The target is an HPt domain-containing protein from Fundidesulfovibrio magnetotacticus, or possibly one domain of it. The site is a largely nonpolar helical surface, and the binder is a nanobody. All structures and effects described here come from a structural model, so they are plausible predictions that no experiment has checked.

Target sequence: MRERFRVAFGLPEESVDHLVATSRKAVAQGLARLAASCATGDRAALSHWSHSLKGSLLNAGLDDEALRARRIEELAASAPMDVLAGRVAILSLGLAAFLDGS

Starting nanobody: QVQLVEYGGGSVQAGGYLRLSCVASGSLSSLALVGWYRQAPGKERELVASIFSDGITDYADSVKGRFTISRDNAKNTVYLQMNSLKPEDTAVYYCAALSRSNLLRAYWGQGTQVTVSS

A model of the two together, with the target as the first chain:
Amino acid sequence: MRERFRVAFGLPEESVDHLVATSRKAVAQGLARLAASCATGDRAALSHWSHSLKGSLLNAGLDDEALRARRIEELAASAPMDVLAGRVAILSLGLAAFLDGS
Amino acid sequence: QVQLVEYGGGSVQAGGYLRLSCVASGSLSSLALVGWYRQAPGKERELVASIFSDGITDYADSVKGRFTISRDNAKNTVYLQMNSLKPEDTAVYYCAALSRSNLLRAYWGQGTQVTVSS
Repeated sequence: MRERFRVAFGLPEESVDHLVATSRKAVAQGLARLAASCATGDRAALSHWSHSLKGSLLNAGLDDEALRARRIEELAASAPMDVLAGRVAILSLGLAAFLDGS
Repeated sequence: QVQLVEYGGGSVQAGGYLRLSCVASGSLSSLALVGWYRQAPGKERELVASIFSDGITDYADSVKGRFTISRDNAKNTVYLQMNSLKPEDTAVYYCAALSRSNLLRAYWGQGTQVTVSS
């Protein structure tokens, strides 16, 4: 992710640090809202926050995680809630390293 | 609270196999999901396999068919059987887990080195 920002935009290291921190914050907030949507069983919120999180993940260069979010978005209206909650948990674990700053 | 310790890392030739263990100090039943990450030199950590408390599993495409995750609740242990190992599987392997009470915070092990030589 840091290299992508530096290469794609030609940014100084200080600006890259800021973009990485902003991306981490956006992903953490989106994930928290997605998890809350599972807990309440709110399918519209699941669709909304999975779509929003997918965008944040693509911007951060986390393509595999973005595909997982896209799949949640695709299933939000129809899949059993326990299947959706399981997919959210897998996405959460997959993002753990990014959110810890490793 | 929960501590995770990895065992079973080592060096093998390509085509070989290893089995990693992740032992939890607390009850494994308090964890919603346990998984294995790996981090190759100069790369970011990636989740390669995960297992739910009910035994349902998930795998990254890069390891499907070669790696198997399993759990033994009586031993508070999660295993990663790694078969048909390739040099690109060389990495530090970390056990990670989510508690049932907080899906946003992971517990991490210290890591165990796996080296696959051609």

Numbering is sequential along each chain, with no antibody scheme applied. At the start, the nanobody's framework residues Y37, R45, L47 and W108 cover the target's L93, G94, A96 and A97, with Y37 also hydrogen bonding to the backbone there. Its CDR loops reach the target's G86, A89, I90, S92 and L93, as well as L31 and A32.

Each step makes one or more swaps in the template, the best design so far, and is compared with it.

Step 1. What happens with F52H in CDR2 and A96G in CDR3?

Result: The modelled interaction gets weaker. The binder's F52 lies against the target's G86, A89 and I90, while its A96 only grazes target L93. The variant cannot be placed reliably, so its contacts are unknown. Histidine may be too polar for this patch, or glycine may loosen the loop.

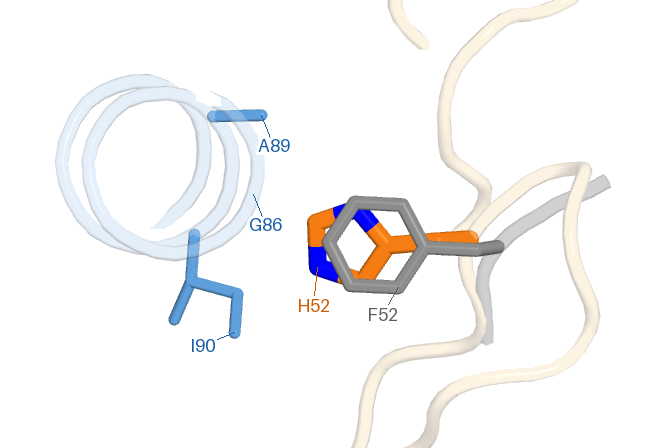
F52H overlaid on the template's pose near target G86, A89 and I90, with the old side chain gray, the new one orange and target residues blue. Here and below, any dashes link polar atoms that lie close in one sampled model; the description keeps to bonds found in a majority of the models.

Step 2. How do G35M in CDR1 and S50F in CDR2 fare?

Result: They weaken the modelled interaction. Both original residues are small and skim the target's L93, with S50 also brushing I90. No dependable pose emerges for the variant. Two bulky side chains may crowd this area, though neither is tested alone.

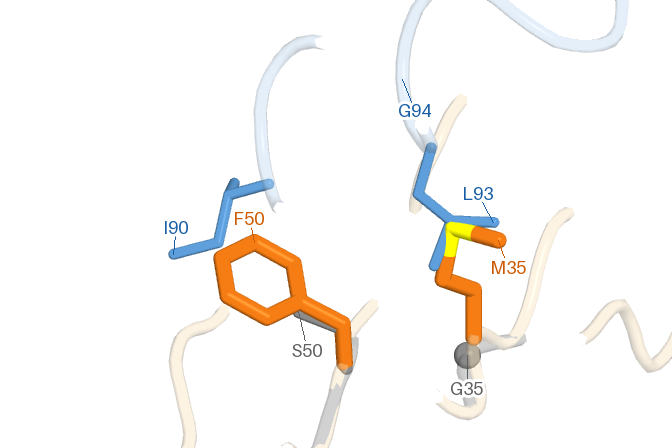
S50F and G35M overlaid on the template's pose near target I90, L93 and G94.

Step 3. What about G35A with L103F in CDR3?

Result: The modelled interaction is weaker. In the template, G35 just reaches target L93 and L103 just reaches target S92. Both swaps add volume, but the variant's placement is too uncertain to show whether either causes a clash.

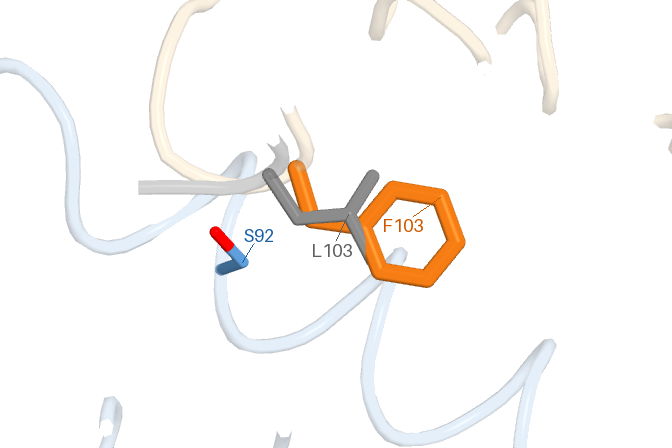
L103F beside target S92.

Step 4. What follows from L98F and L103F, both in CDR3?

Result: The pair makes the modelled interaction weaker. L98 rests on the target's S92 and L93, and L103 lightly touches S92. Rigid rings may fit this stretch of helix less easily than leucines, but without a trustworthy pose that remains an inference.

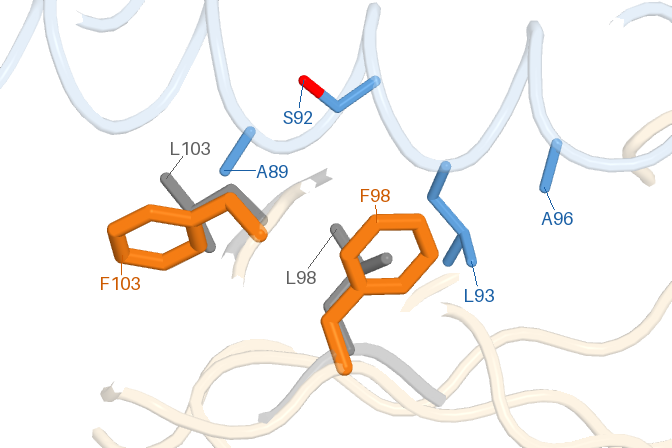
L98F and L103F overlaid on the template's pose near target A89, S92, L93 and A96.

Step 5. What does A106G do in CDR3?

Result: It weakens the modelled interaction, and the pose becomes uncertain. A106 makes only a glancing contact with the target's A96, which hardly explains the loss. Glycine may make the loop too flexible.

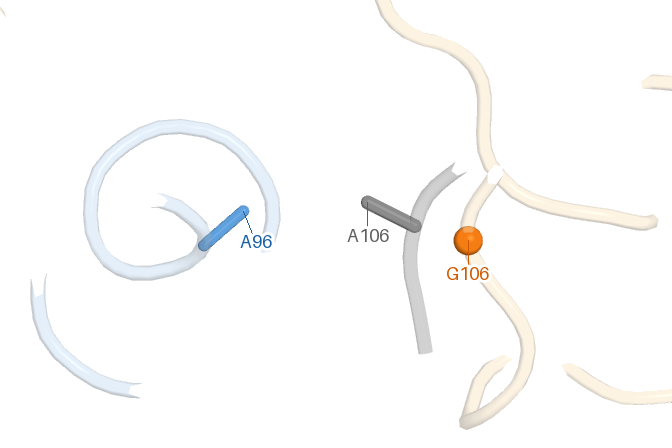
A106G overlaid on the template's pose near target A96.

Step 6. How does D58G in CDR2 work with L104V in CDR3?

Result: The modelled interaction weakens. D58 sits against target I90, and L104 against target L31 and A32. Both replacements are shorter and could give up that packing, although the model settles on no arrangement that would confirm it.

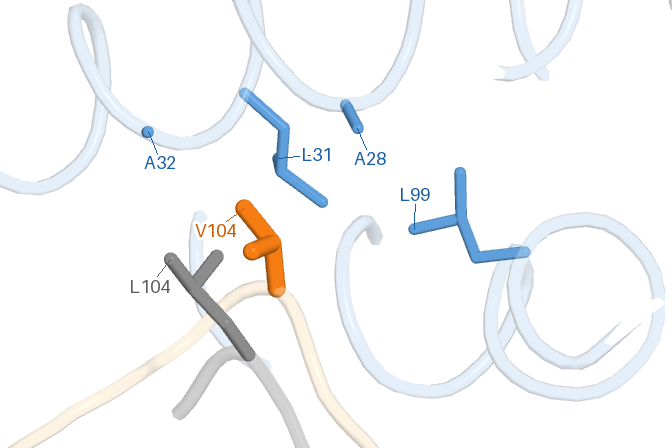
L104V near target A28, L31 and A32.

Step 7. What is the effect of D58M together with A97Y in CDR3?

Result: A weaker modelled interaction follows, with no reliable placement. Methionine might seem a natural partner for the target's I90, which D58 touches, but it removes a charge. Meanwhile, tyrosine adds a large ring where the binder's A97 only brushes target L93. Either swap could be responsible.

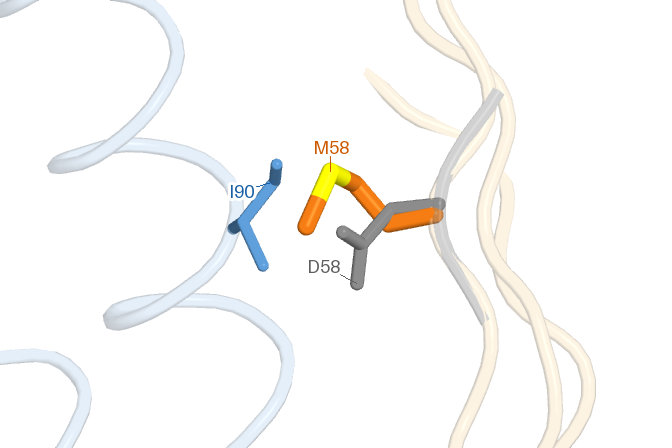
D58M overlaid on the template's pose near target I90.

Step 8. What comes of L33M in CDR1 plus F52Q?

Result: The modelled interaction gets weaker. L33 covers the target's A89 and L93, and F52 covers G86, A89 and I90. A longer chain at 33 or a polar amide at 52 may suit this surface poorly, but the variant's contacts are unresolved.

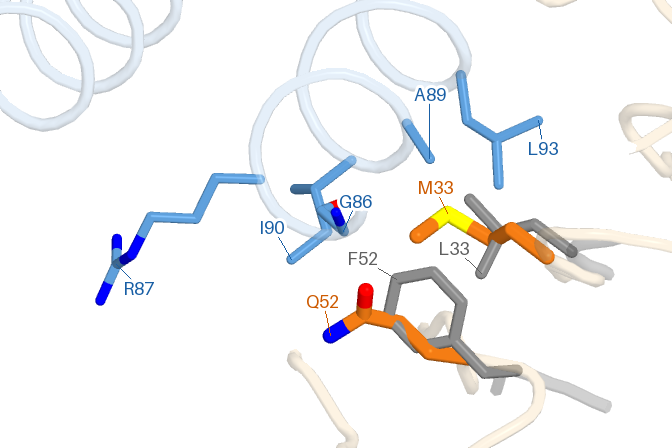
L33M and F52Q near target G86, A89, I90 and L93.

Step 9. How does the template respond to V34M in CDR1 and L103W?

Result: Its modelled interaction weakens. V34 and L103 have only marginal contact with target L93 and S92, respectively, and the variant has no convincing pose. Every design with a ring at 103 has lost ground, though each carries another swap too.

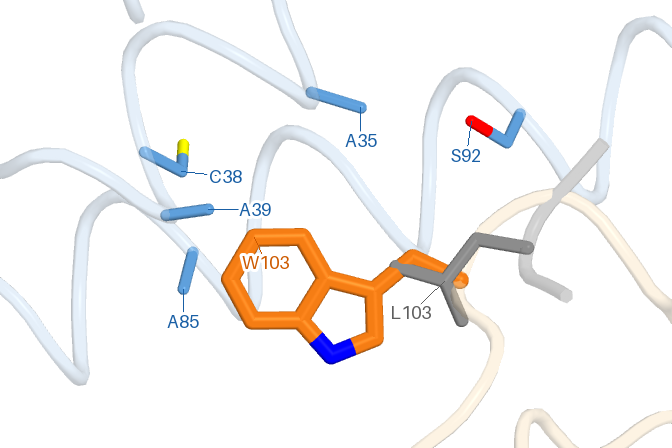
L103W near target A35, C38, A39 and S92.

Step 10. What does L33Y do on its own?

Result: The modelled interaction becomes weaker. Leucine fits against the target's A89 and L93, whereas the tyrosine variant cannot be positioned with confidence. The likely reading is that this spot lacks room for a large ring.

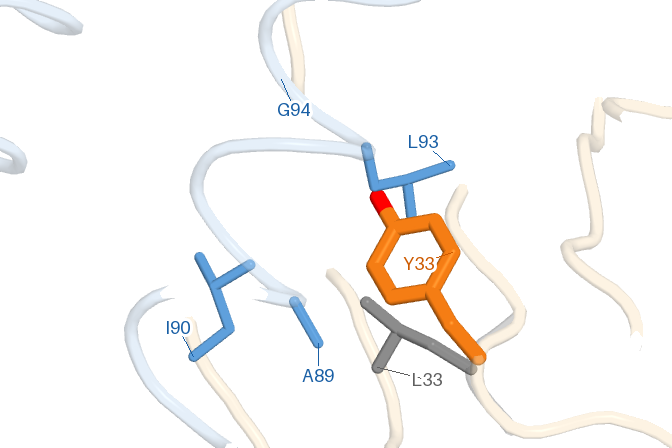
L33Y overlaid on the template's pose near target A89, I90, L93 and G94.

Step 11. What happens when A96F accompanies L104F?

Result: Together they weaken the modelled interaction and leave the pose in doubt. The binder's A96 skims target L93, and L104 nestles against target L31 and A32. Phenylalanine keeps both positions nonpolar, so size or shape is the more plausible problem.

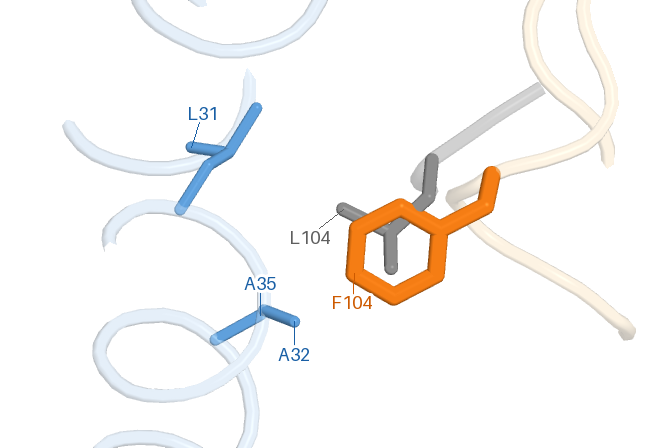
L104F near target L31, A32 and A35.

Step 12. How does L104H fare alone?

Result: The modelled interaction is weaker. A polar ring replaces the leucine lying on target L31 and A32, and no firm pose is found. Together with the valine and phenylalanine variants, this suggests that both leucine's shape and its nonpolar character matter here.

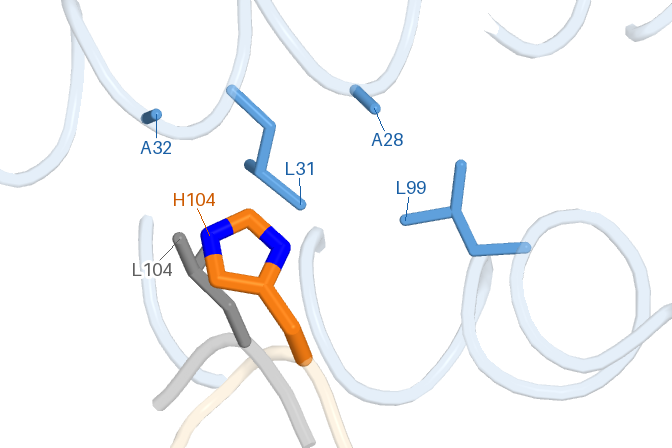
L104H near target A28, L31 and A32.

Step 13. What about G35E by itself?

Result: This swap weakens the modelled interaction. The variant's placement is unreliable, but glutamate would bring bulk and charge to where glycine grazes the target's nonpolar L93. Limited space would also fit the earlier methionine and alanine results.

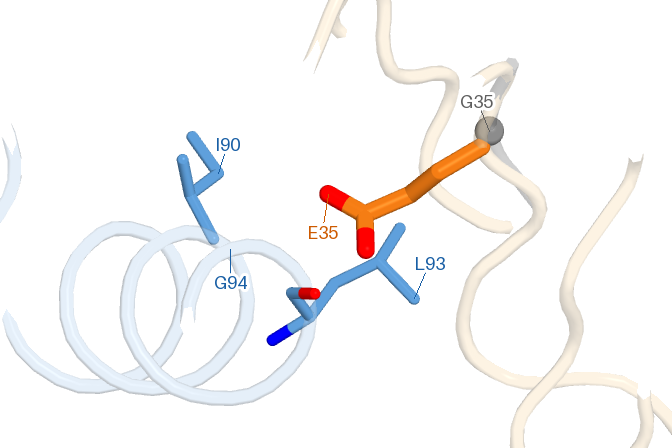
G35E overlaid on the template's pose near target I90, L93 and G94.

Step 14. What follows from F52L with S101R in CDR3?

Result: The modelled interaction gets much stronger, and this design becomes the template. F52 contacts target G86, A89 and I90, whereas L52 keeps only G86. Neither serine nor arginine at 101 touches the target consistently, so the contacts do not explain the gain. Leucine is smaller than phenylalanine and, unlike histidine or glutamine, stays nonpolar, which may help the binder settle. Neither swap can be credited alone.

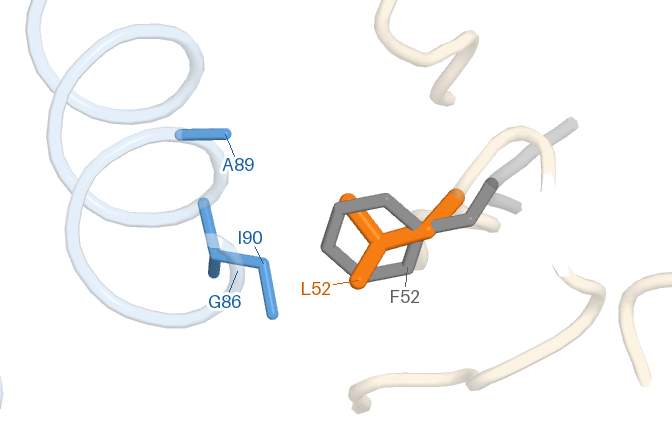
F52L near target G86, A89 and I90.

Step 15. What does L33A do?

Result: It strengthens the modelled interaction and is carried forward. In the template, L33 presses on the target's A89, I90 and L93, while A33 only brushes A89 and L93. Since contact is lost, the benefit may come from relieving crowding. That fits the losses with methionine and tyrosine, although those were tried on the earlier template.

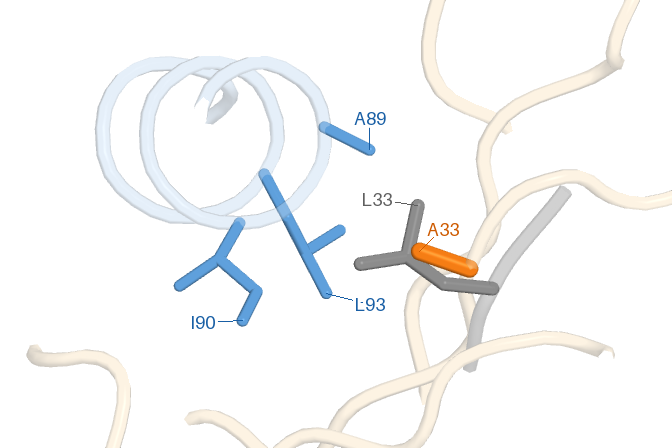
L33A near target A89, I90 and L93.

Step 16. How do S50T and L98N fare together?

Result: The modelled interaction gets stronger, and both swaps are kept. S50 only skims target I90 and L93, whereas T50, with one more methyl group, packs against I90. N98 gives up leucine's packing on target S92, stays against L93 and forms a hydrogen bond to the backbone of A89. Elsewhere, the binder's A33 now sits firmly on target A89 and L93, and its L103 on V88. Both swaps plausibly improve the fit, but their shares cannot be separated.

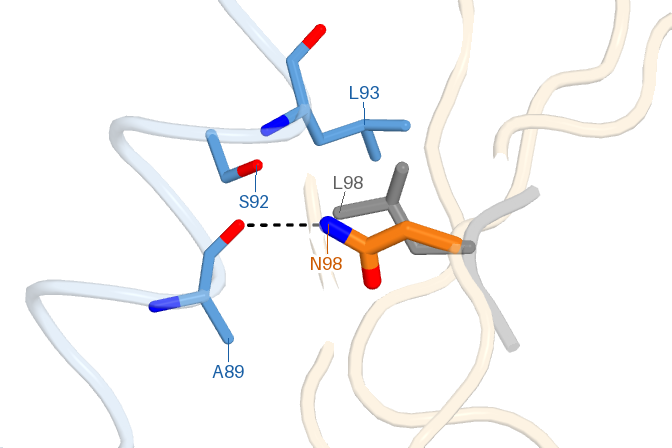
L98N near target A89, S92 and L93.

The best design overall carries L33A, S50T, F52L, L98N and S101R. Its modelled interaction is far stronger than that of the starting nanobody, and its interface is predicted with confidence.

Final nanobody: QVQLVEYGGGSVQAGGYLRLSCVASGSLSSLAAVGWYRQAPGKERELVATILSDGITDYADSVKGRFTISRDNAKNTVYLQMNSLKPEDTAVYYCAANSRRNLLRAYWGQGTQVTVSS

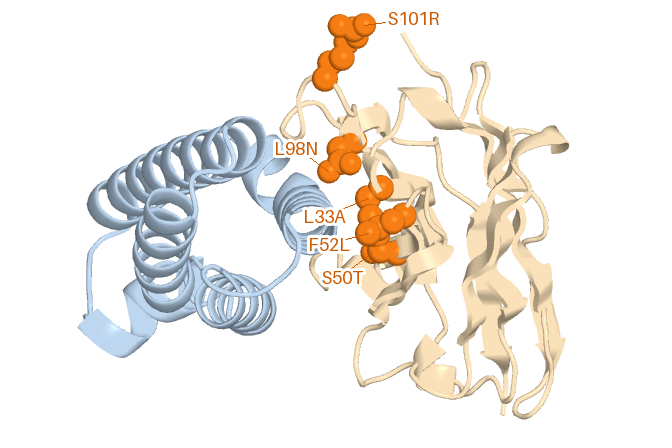
The whole final complex, with the target pale blue, the binder pale orange and side chains that differ from the start as orange spheres.

The predictions favor a binder that fits closely around the target's A89, I90 and L93 with modestly sized side chains. On the binder, that means alanine at 33, threonine at 50 and leucine at 52, which in the final model reaches target G86 and I90. Leucines also suit the flanking surface, with L103 on target V88 and A89, and L104 on target A28, L31 and A32.

Polar groups appear useful where they have a partner. The binder's N98 bonds to the backbone of target A89, its L103 backbone bonds to target S92, and its D58 forms a salt bridge with target R68 while touching I90. The framework's Y37, R45, L47 and W108 cover target L93, G94, A96 and A97, with Y37 supplying backbone hydrogen bonds, though no step tests alternatives to these four. The role of the binder's R101 remains unexplained.

The clearest swaps to avoid, each tested alone, are a large ring at binder position 33, glutamate at 35, histidine at 104 and glycine at 106. Paired swaps argue more tentatively for keeping G35 and D58, and against polar residues at 52 or rings at 50, 96, 97, 98 and 103.